The target is holo-[acyl-carrier-protein] synthase from Streptococcus agalactiae serotype V, the enzyme that attaches a phosphopantetheine arm to acyl carrier protein. The site is mostly helical, with adjoining loops, and mixes charged side chains with hydrophobic ones.

Target sequence: MIVGHGIDLQEIEAITKAYERNQRFAERVLTEQELLLFKGISNPKRQMSFLTGRWAAKEAYSKALGTGIGKVNFHDIEILSDDKGAPLITKEPFNGKSFVSISHSGNYAQASVILEEEK

The binder is an antibody Fv, starting as: VH: EVQLVQSGAEVKKPGASVKVSCKASGYTFTDVYMHWVRQAPGQGLEWIGYINLKLGRATYRRKFQGRVTMTADTSTSTVYMELSSLRSEDTAVYYCARYEEDDEGDAFDYWGQGTLVTVSS VL: DVQVTQSPSSLSASVGDRVTITCRSSQSLLFRQFDKLFSWYLHKPGKAPQLLIYEASTRASGVPDRFSGSGSGTDFTLTISSLQPEDFATYYCQQVYLDLDTFGQGTKVEIK

Folding the sequences together gives this model.
């Protein structure tokens, strides 16, 4: 049974400016493993799309979870890539099935998260 | 020691433009951001935007987009804020301010002395 | 746009009183890693604003220990434990969200 659904739409330029203003922004958003992937991206536009996508996905996750503001850390949620490069949630506070999709178009990233209990 | 010294008070008519300067000393000018904040009489502090001199970019609050321009002159270590199409509600004290560059809290701990801009018919 | 609502807009108090000022952000700080982007300022007429609290709860250099900040998420509080004559001023909170700064509308603390 689906127990949560969250969506977030985030402007890439706003994230880019936040990162450029203070590089610690990326460390606040990304887990250590995600930060390694981020730092390995050589193309700046793709690097910012990655960061924005992870921001949007974690925001969407928090909305789907619905536990209240300040109850979840960004680092409690980790989204890496599967064999095909698709986003895969590898660390999370929810005990059940979770699904994430991330899409980019123009200067925006959007994420959708669905949380499903097995029972 | 960081010091921010602003230009003097200005009196303008509605529809004119004003250009306020903020001269910085005590740090590497191009490695920092400069923010602008204003306070109208009887009103609160209002953030306007900032200029990132290292990247050549400015960000403005949506309310000011299209009326404000921030620029810099590295030869004089001076940042400028120009506000156009002035209205009476633009009467305010305008401050330049900056964050500590080493990332301690993202709070404005260095402020200019303020520049009074008066818009009257 | 992010809005920060400060409460109360004004208050009257006596020397020695405990004063509490709150701010609420319209933009959710869903994650505790961003609580540190919230600050408090004191402002007196004719002077530049003075930083009191940064990172939600850390006192700036030279700020007396009667000033304390707390909060997380969307709700933040400044407390003055024992109001002094020099504390009659207007207080502002400030939130940084992404590349934008937003001040609360201010709280004027007046002598009763």
């Amino acid at each position: 049974m689906i127990v949560g659904h969250g969506i977030d739409l985030q402007e890439i330029e706003a994230i880019t400016k936040a990162y450029e203003r203070n590089q610690r922004f990326a460390e606040r958003v990304l887990t250590e493993q995600e930060l390694l992937l981020f730092k390995g991206i050589s193309n700046p536009k793709r690097q910012m799309s990655f960061l924005t996508g992870r921001w949007a996905a974690k925001e969407a996750y928090s909305k789907a979870l619905g536990t209240g503001i300040g109850k979840v850390n960004f680092h409690d949620i980790e989204i890496l890539s599967d064999d095909k490069g698709a986003p895969l949630i590898t660390k999370e506070p929810f005990n059940g099935k979770s699904f994430v999709s991330i899409s980019h178009s123009g200067n925006y990233a959007q994420a959708s998260v669905i949380l499903e209990e097995e029972k | 020691e960081v010091q921010l010294v602003q230009s003097g008070a200005e009196v303008k008519k509605p529809g004119a433009s004003v250009k306020v300067s903020c001269k910085a000393s005590g740090y590497t000018f191009t490695d920092v951001y400069m923010h602008w904040v204003r306070q109208a009489p009887g009103q609160g502090l209002e953030w306007i935007g900032y200029i990132n001199l290292k990247l050549g970019r400015a960000t403005y609050r949506r309310k000011f987009q299209g009326r404000v321009t921030m620029t810099a002159d590295t030869s004089t270590s001076t940042v400028y804020m120009e506000l156009s199409s002035l209205r009476s509600e633009d009467t305010a004290v305008y401050y330049c301010a900056r964050y500590e560059e080493d990332d301690e809290g993202d709070a404005f701990d260095y402020w200019g002395q303020g520049t009074l801009v008066t818009v009257s018919s | 746009d992010v809005q920060v609502t400060q409460s109360p807009s004004s208050l009257s108090a006596s020397v020695g009183d405990r004063v509490t000022i709150t701010c609420r952000s319209s933009q959710s700080l869903l994650f505790r890693q961003f609580d540190k982007l919230f600050s408090w300022y004191l402002h007196k007429p004719g002077k530049a604003p003075q930083l009191l609290i940064y990172e939600a709860s850390t006192r700036a250099s030279g700020v007396p220990d009667r000033f304390s900040g707390s909060g997380s998420g969307t709700d933040f509080t400044l407390t003055i434990s024992s109001l002094q004559p020099e504390d009659f001023a207007t207080y502002y909170c400030q939130q940084v969200y992404l590349d934008l700064d937003t001040f609360g509308q201010g709280t004027k603390v007046e002598i009763k």

Each round compares a variant with the baseline, the best design so far. All structures and outcomes are model predictions, so experiments could disagree. Binder residues carry a VH or VL label, and unlabelled residues belong to the target. Numbering runs sequentially along each chain and follows no antibody scheme.

Round 1 pairs VH Asp106Ser with VL Tyr97Arg. This variant should bind less tightly than the baseline. Neither design can be placed reliably on the target, so contacts cannot explain the drop, and both mutations are set aside.

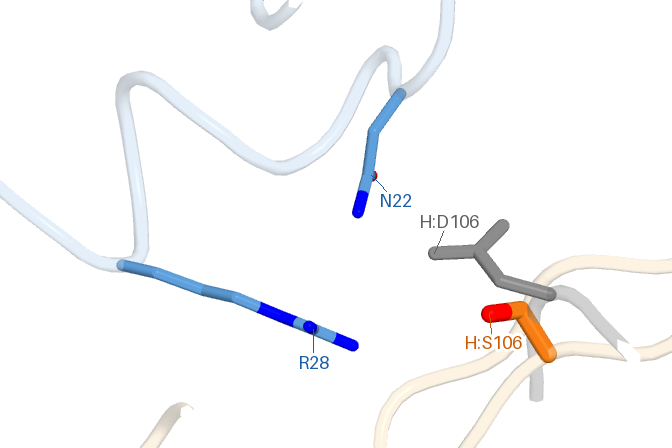
VH Asp106Ser beside Asn22 and Arg28, with the old side chain gray, the new one orange and target residues blue. These views use one predicted model apiece and draw its polar contacts as dashes; some don't hold up in repeat predictions, and the text doesn't count them.

Round 2 tries VL Leu98Gln, and binding is likely looser. A hydrophobic side chain becomes polar, but the binding geometry is still too uncertain to say what it touches. The leucine stays.

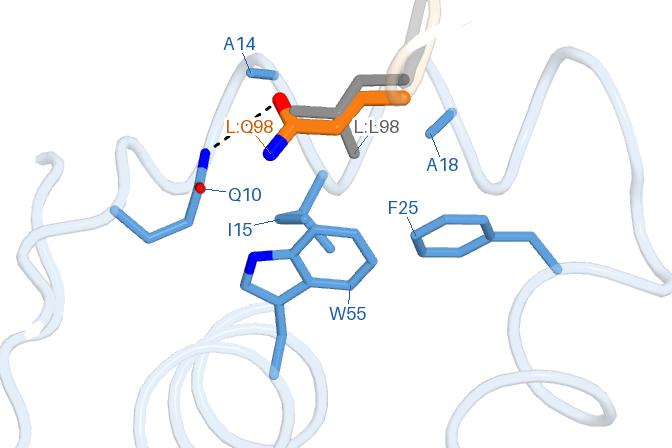
VL Leu98Gln with Ala18, Phe25 and Trp55.

Round 3 brings VL Asp99Tyr, which is predicted to outperform the baseline by a wide margin. The binder now takes a well-defined position, with the tyrosine resting against Ala14 and Lys17. An aromatic ring can cover an alanine and the hydrocarbon stem of a lysine as a short, charged aspartate cannot, which plausibly explains the gain. This becomes the baseline.

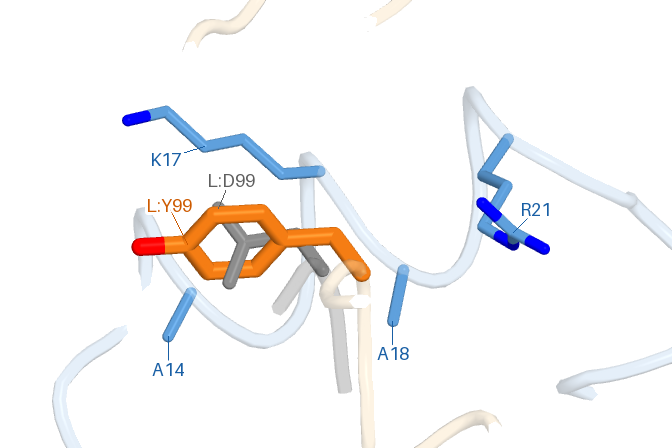
VL Asp99Tyr beside Ala14, Lys17, Ala18 and Arg21.

Round 4 combines VH Tyr33Val and VL Arg32Lys, leaving the modelled hold tighter. The valine keeps the tyrosine's contact with Arg21 but not with Glu20. The lysine lies against Lys71 instead of Gly70, retains a backbone hydrogen bond with Val72 and gives up a bond to Asn73.

Nearby, VL Gln33 picks up a hydrogen bond to Asn73 and contact with Arg28, while VL Leu29 reaches Trp55. The loop may be seated better, though neither mutation can be credited alone. Both carry forward.

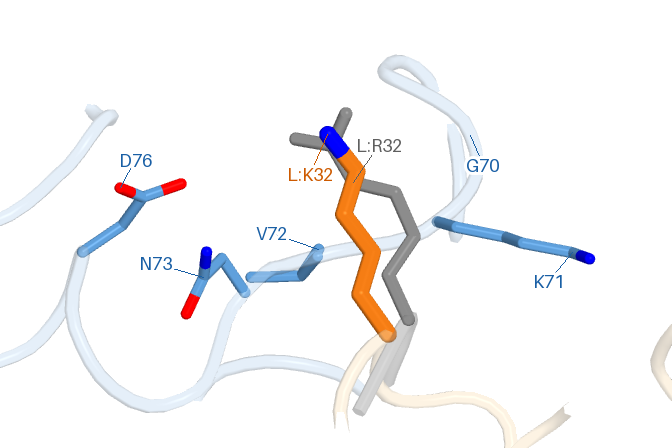
VL Arg32Lys along Gly70, Lys71, Val72 and Asn73.

Round 5 introduces VL Gln33Arg and VL Leu98Trp. If tested, the pair should come out far behind the baseline. The glutamine hydrogen-bonds to Asn73 and the Phe74 backbone, whereas the arginine finds no lasting partner. The leucine fits against Ala18, Phe25 and Trp55; the tryptophan loses Ala18 and extends to Gln10 and Ile15. Lost bonds, excess bulk or both could be responsible, and the baseline stands.

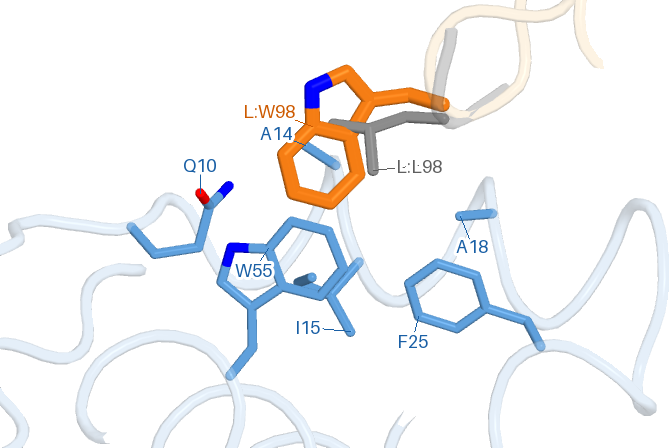
VL Leu98Trp among Gln10, Ile15, Ala18, Phe25 and Trp55.

In round 6, bearing VL Leu37Pro and VL Tyr99Met, the binder is expected to bind much less strongly. It no longer has a dependable position on the target. The leucine only grazes Arg28, but proline could distort its loop, and methionine removes the ring covering Ala14 and Lys17. Neither is kept.

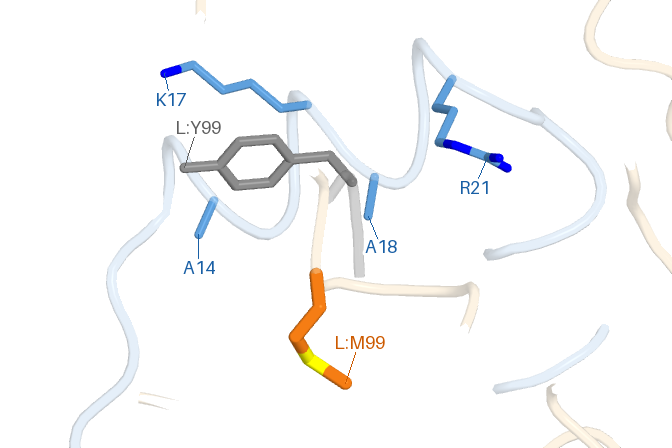
VL Tyr99Met near Ala14 and Lys17, with the variant laid onto the earlier design's pose.

Round 7 couples VH Arg57Leu with VL Tyr99Met, a variant that should bind far less tightly. Leucine cannot replace the arginine's salt bridge to Glu20, and the placement again becomes uncertain. Suspicion falls on the methionine shared with round 6, although it is never tried alone. The baseline is unchanged.

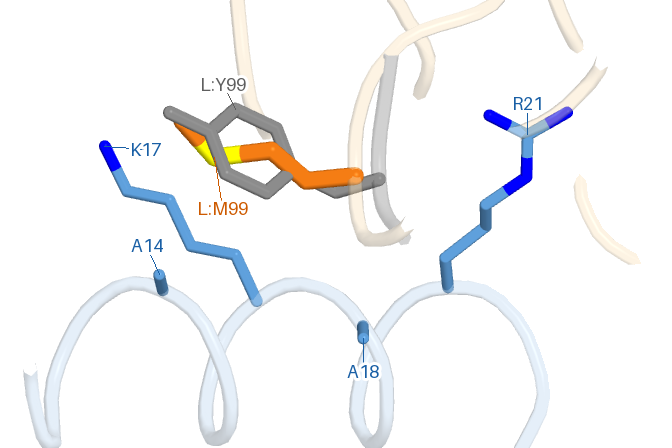
VL Tyr99Met beside Ala14, Lys17, Ala18 and Arg21.

Round 8 tests VH Asp103Ser, with binding likely on par with the baseline. The aspartate only brushes Arg24. The serine's backbone hydrogen-bonds to that residue, while neighbouring VH Asp102 loses its own backbone bond to it. This looks like an even trade, and it is not adopted.

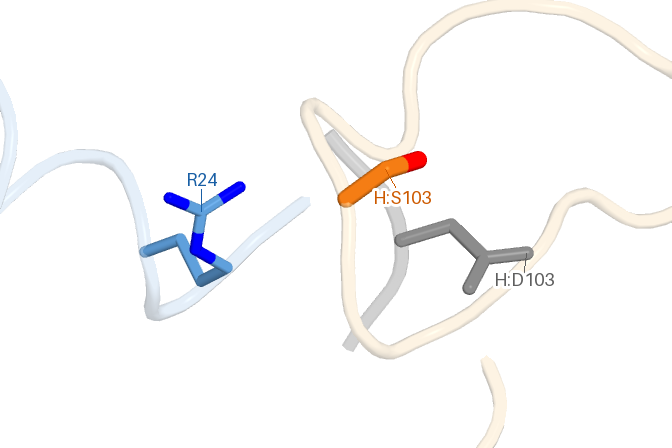
VH Asp103Ser next to Arg24.

Round 9 brings VH Tyr50Glu and VL Lys32Phe, together predicted to underperform the baseline badly. The tyrosine leans on Arg21 and hydrogen-bonds to the Lys17 backbone. The glutamate instead forms a salt bridge with Arg21, but VH Asp106 loses its bridge to that arginine and VH His35 loses contact with it too.

The phenylalanine exchanges Lys71 and the Val72 backbone bond for packing against Ser62, Asn73 and Phe74. The new contacts seem a poor substitute for those displaced, and both mutations are dropped.

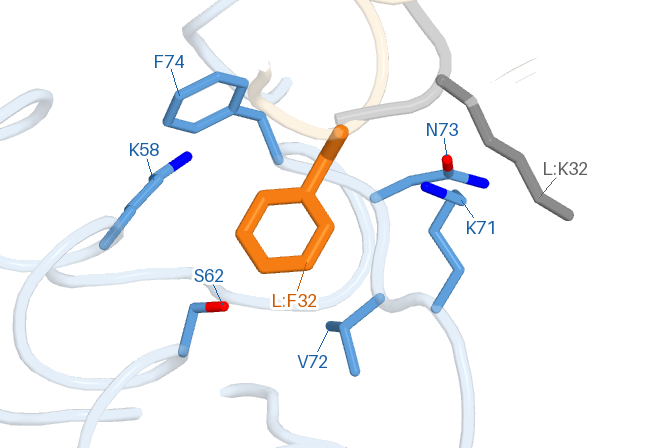
VL Lys32Phe with Ser62, Lys71, Val72, Asn73 and Phe74.

Round 10 joins VL Gln33Arg to VL Asp101Tyr, leaving the computed hold about as it was. The arginine touches Arg28 but lacks the glutamine's bonds to Asn73 and Phe74. The tyrosine replaces a salt bridge to Arg21 with a hydrogen bond and packing. Tolerance of VL Gln33Arg here hints that tryptophan is the larger problem in round 5, unless the new tyrosine is offsetting a loss. The baseline stays.

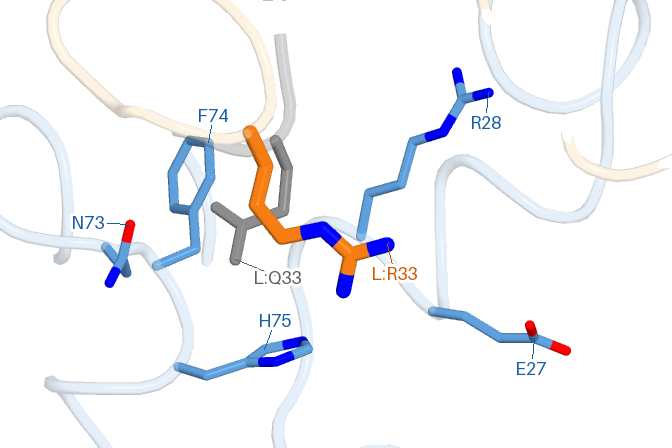
VL Gln33Arg near Arg28, Asn73 and Phe74.

Round 11 makes VH Asp106Leu and VL Asp35Ile. In a test, this design should finish roughly level with the baseline. The leucine rests on Asn22, giving up a hydrogen bond there and salt bridges to Arg21 and Arg28. VL position 35 has no persistent contact before or after. New backbone bonds, from VL Leu29 to Gly70 and VL Leu30 to Lys71, may make up the difference. Neither mutation is retained.

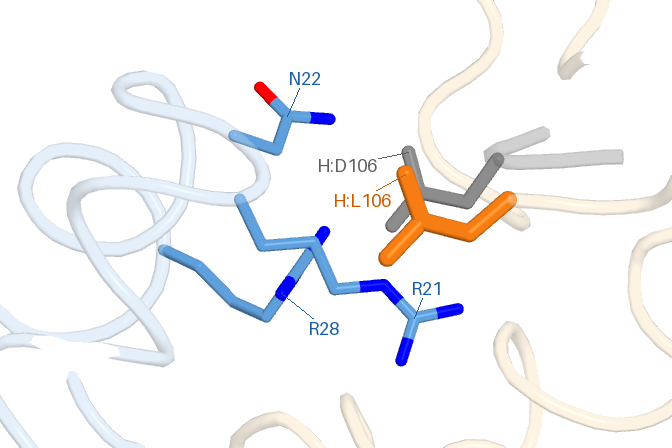
VH Asp106Leu beside Arg21, Asn22 and Arg28.

With VL Leu98Glu and VL Tyr99Asn in round 12, predicted binding is much weaker. The glutamate leaves the leucine's patch of Ala18, Phe25 and Trp55 and merely skims Ala14, Lys17 and Arg21. The asparagine keeps none of the tyrosine's packing. The binder shifts, and VL Phe31 moves onto Ile15, Ala18 and Trp55. Polar side chains appear ill suited to this greasy surface, and the pair is discarded.

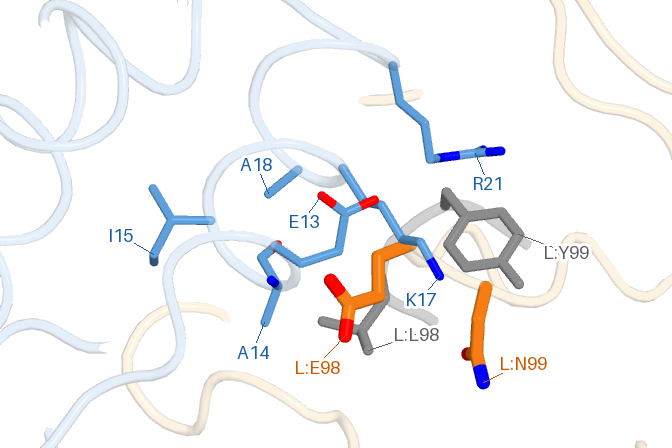
VL Leu98Glu and VL Tyr99Asn near Ala14, Lys17 and Arg21, with the old binder laid onto the new pose.

Round 13 tries VH His35Trp with VH Thr59Glu, which should bind far less tightly than the baseline. The histidine sits against Arg21 and the threonine against Lys17. Glutamate might seem a natural partner for lysine, but the variant has no trustworthy placement in which to check. Crowding by tryptophan is one possible cause. Both original residues remain.

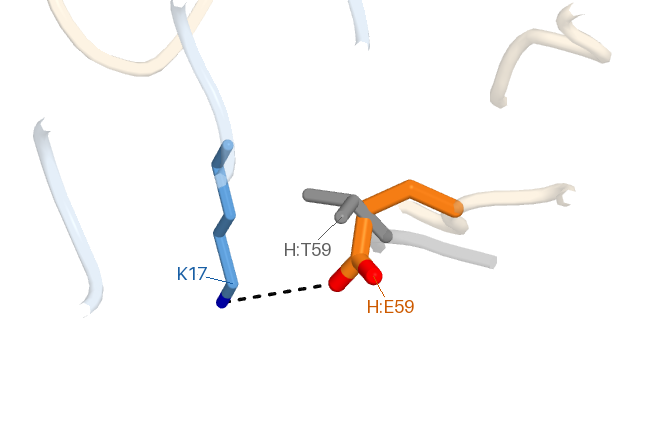
VH Thr59Glu next to Lys17.

Round 14 pairs VH Tyr99Gln with VL Phe34Glu, and binding is likely tighter. The glutamine preserves the tyrosine's hydrogen bond to the Arg21 backbone and adds further hydrogen bonding and packing with that residue. The glutamate keeps Phe74 but loses the phenylalanine's contacts with Phe25, Arg28, Val29 and Trp55, and it sits near the like-charged Glu59.

That looks costly, so the gain may come from the glutamine or from loop adjustments: VL Leu29 leaves Trp55 for a backbone bond to Lys71, and VL Leu30 meets Ser62. The effects cannot be separated, and both mutations carry forward.

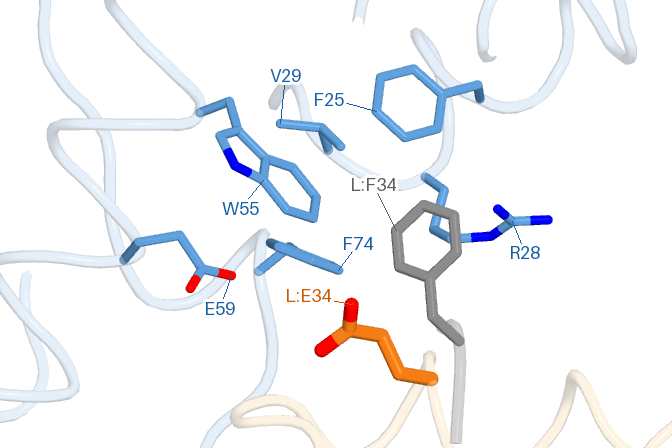
VL Phe34Glu among Phe25, Arg28, Trp55, Glu59 and Phe74.

The round 14 design is the best overall, predicted to bind far better than the start. It carries VH Tyr33Val, VH Tyr99Gln, VL Arg32Lys, VL Phe34Glu and VL Asp99Tyr.

Final sequence: VH: EVQLVQSGAEVKKPGASVKVSCKASGYTFTDVVMHWVRQAPGQGLEWIGYINLKLGRATYRRKFQGRVTMTADTSTSTVYMELSSLRSEDTAVYYCARQEEDDEGDAFDYWGQGTLVTVSS VL: DVQVTQSPSSLSASVGDRVTITCRSSQSLLFKQEDKLFSWYLHKPGKAPQLLIYEASTRASGVPDRFSGSGSGTDFTLTISSLQPEDFATYYCQQVYLYLDTFGQGTKVEIK

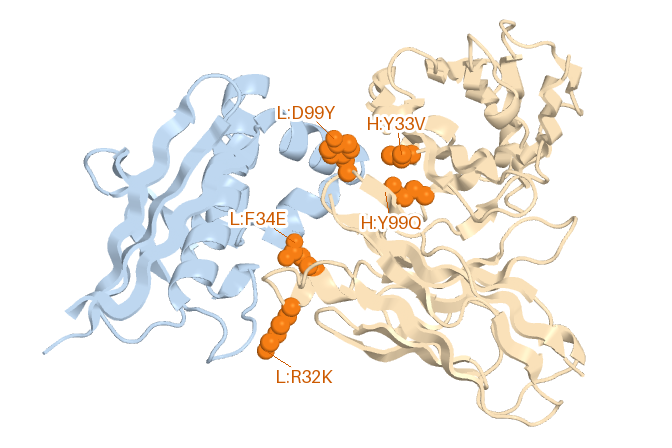
The whole final complex, with the target pale blue, the binder pale orange and side chains that differ from the start as orange spheres.

For this target, the predictions favor an aromatic ring at VL 99 over Ala14 and Lys17, and a medium-sized hydrophobic residue at VL 98 against Ala18, Phe25 and Trp55. Single mutations support both choices. With less direct evidence, they favor surrounding Arg21 with packing and polar partners (VH Val33, VH His35, VH Tyr50 and VH Gln99), pairing VH Arg57 with Glu20, and keeping the backbone of VL Lys32 bonded to Val72.

The aspartates at VH 103, VH 106 and VL 101 appear more negotiable. The changes to avoid are polar replacements at VL 98, loss of the ring at VL 99 and, more tentatively, extra bulk in snug positions or new charges that displace existing partners of Arg21.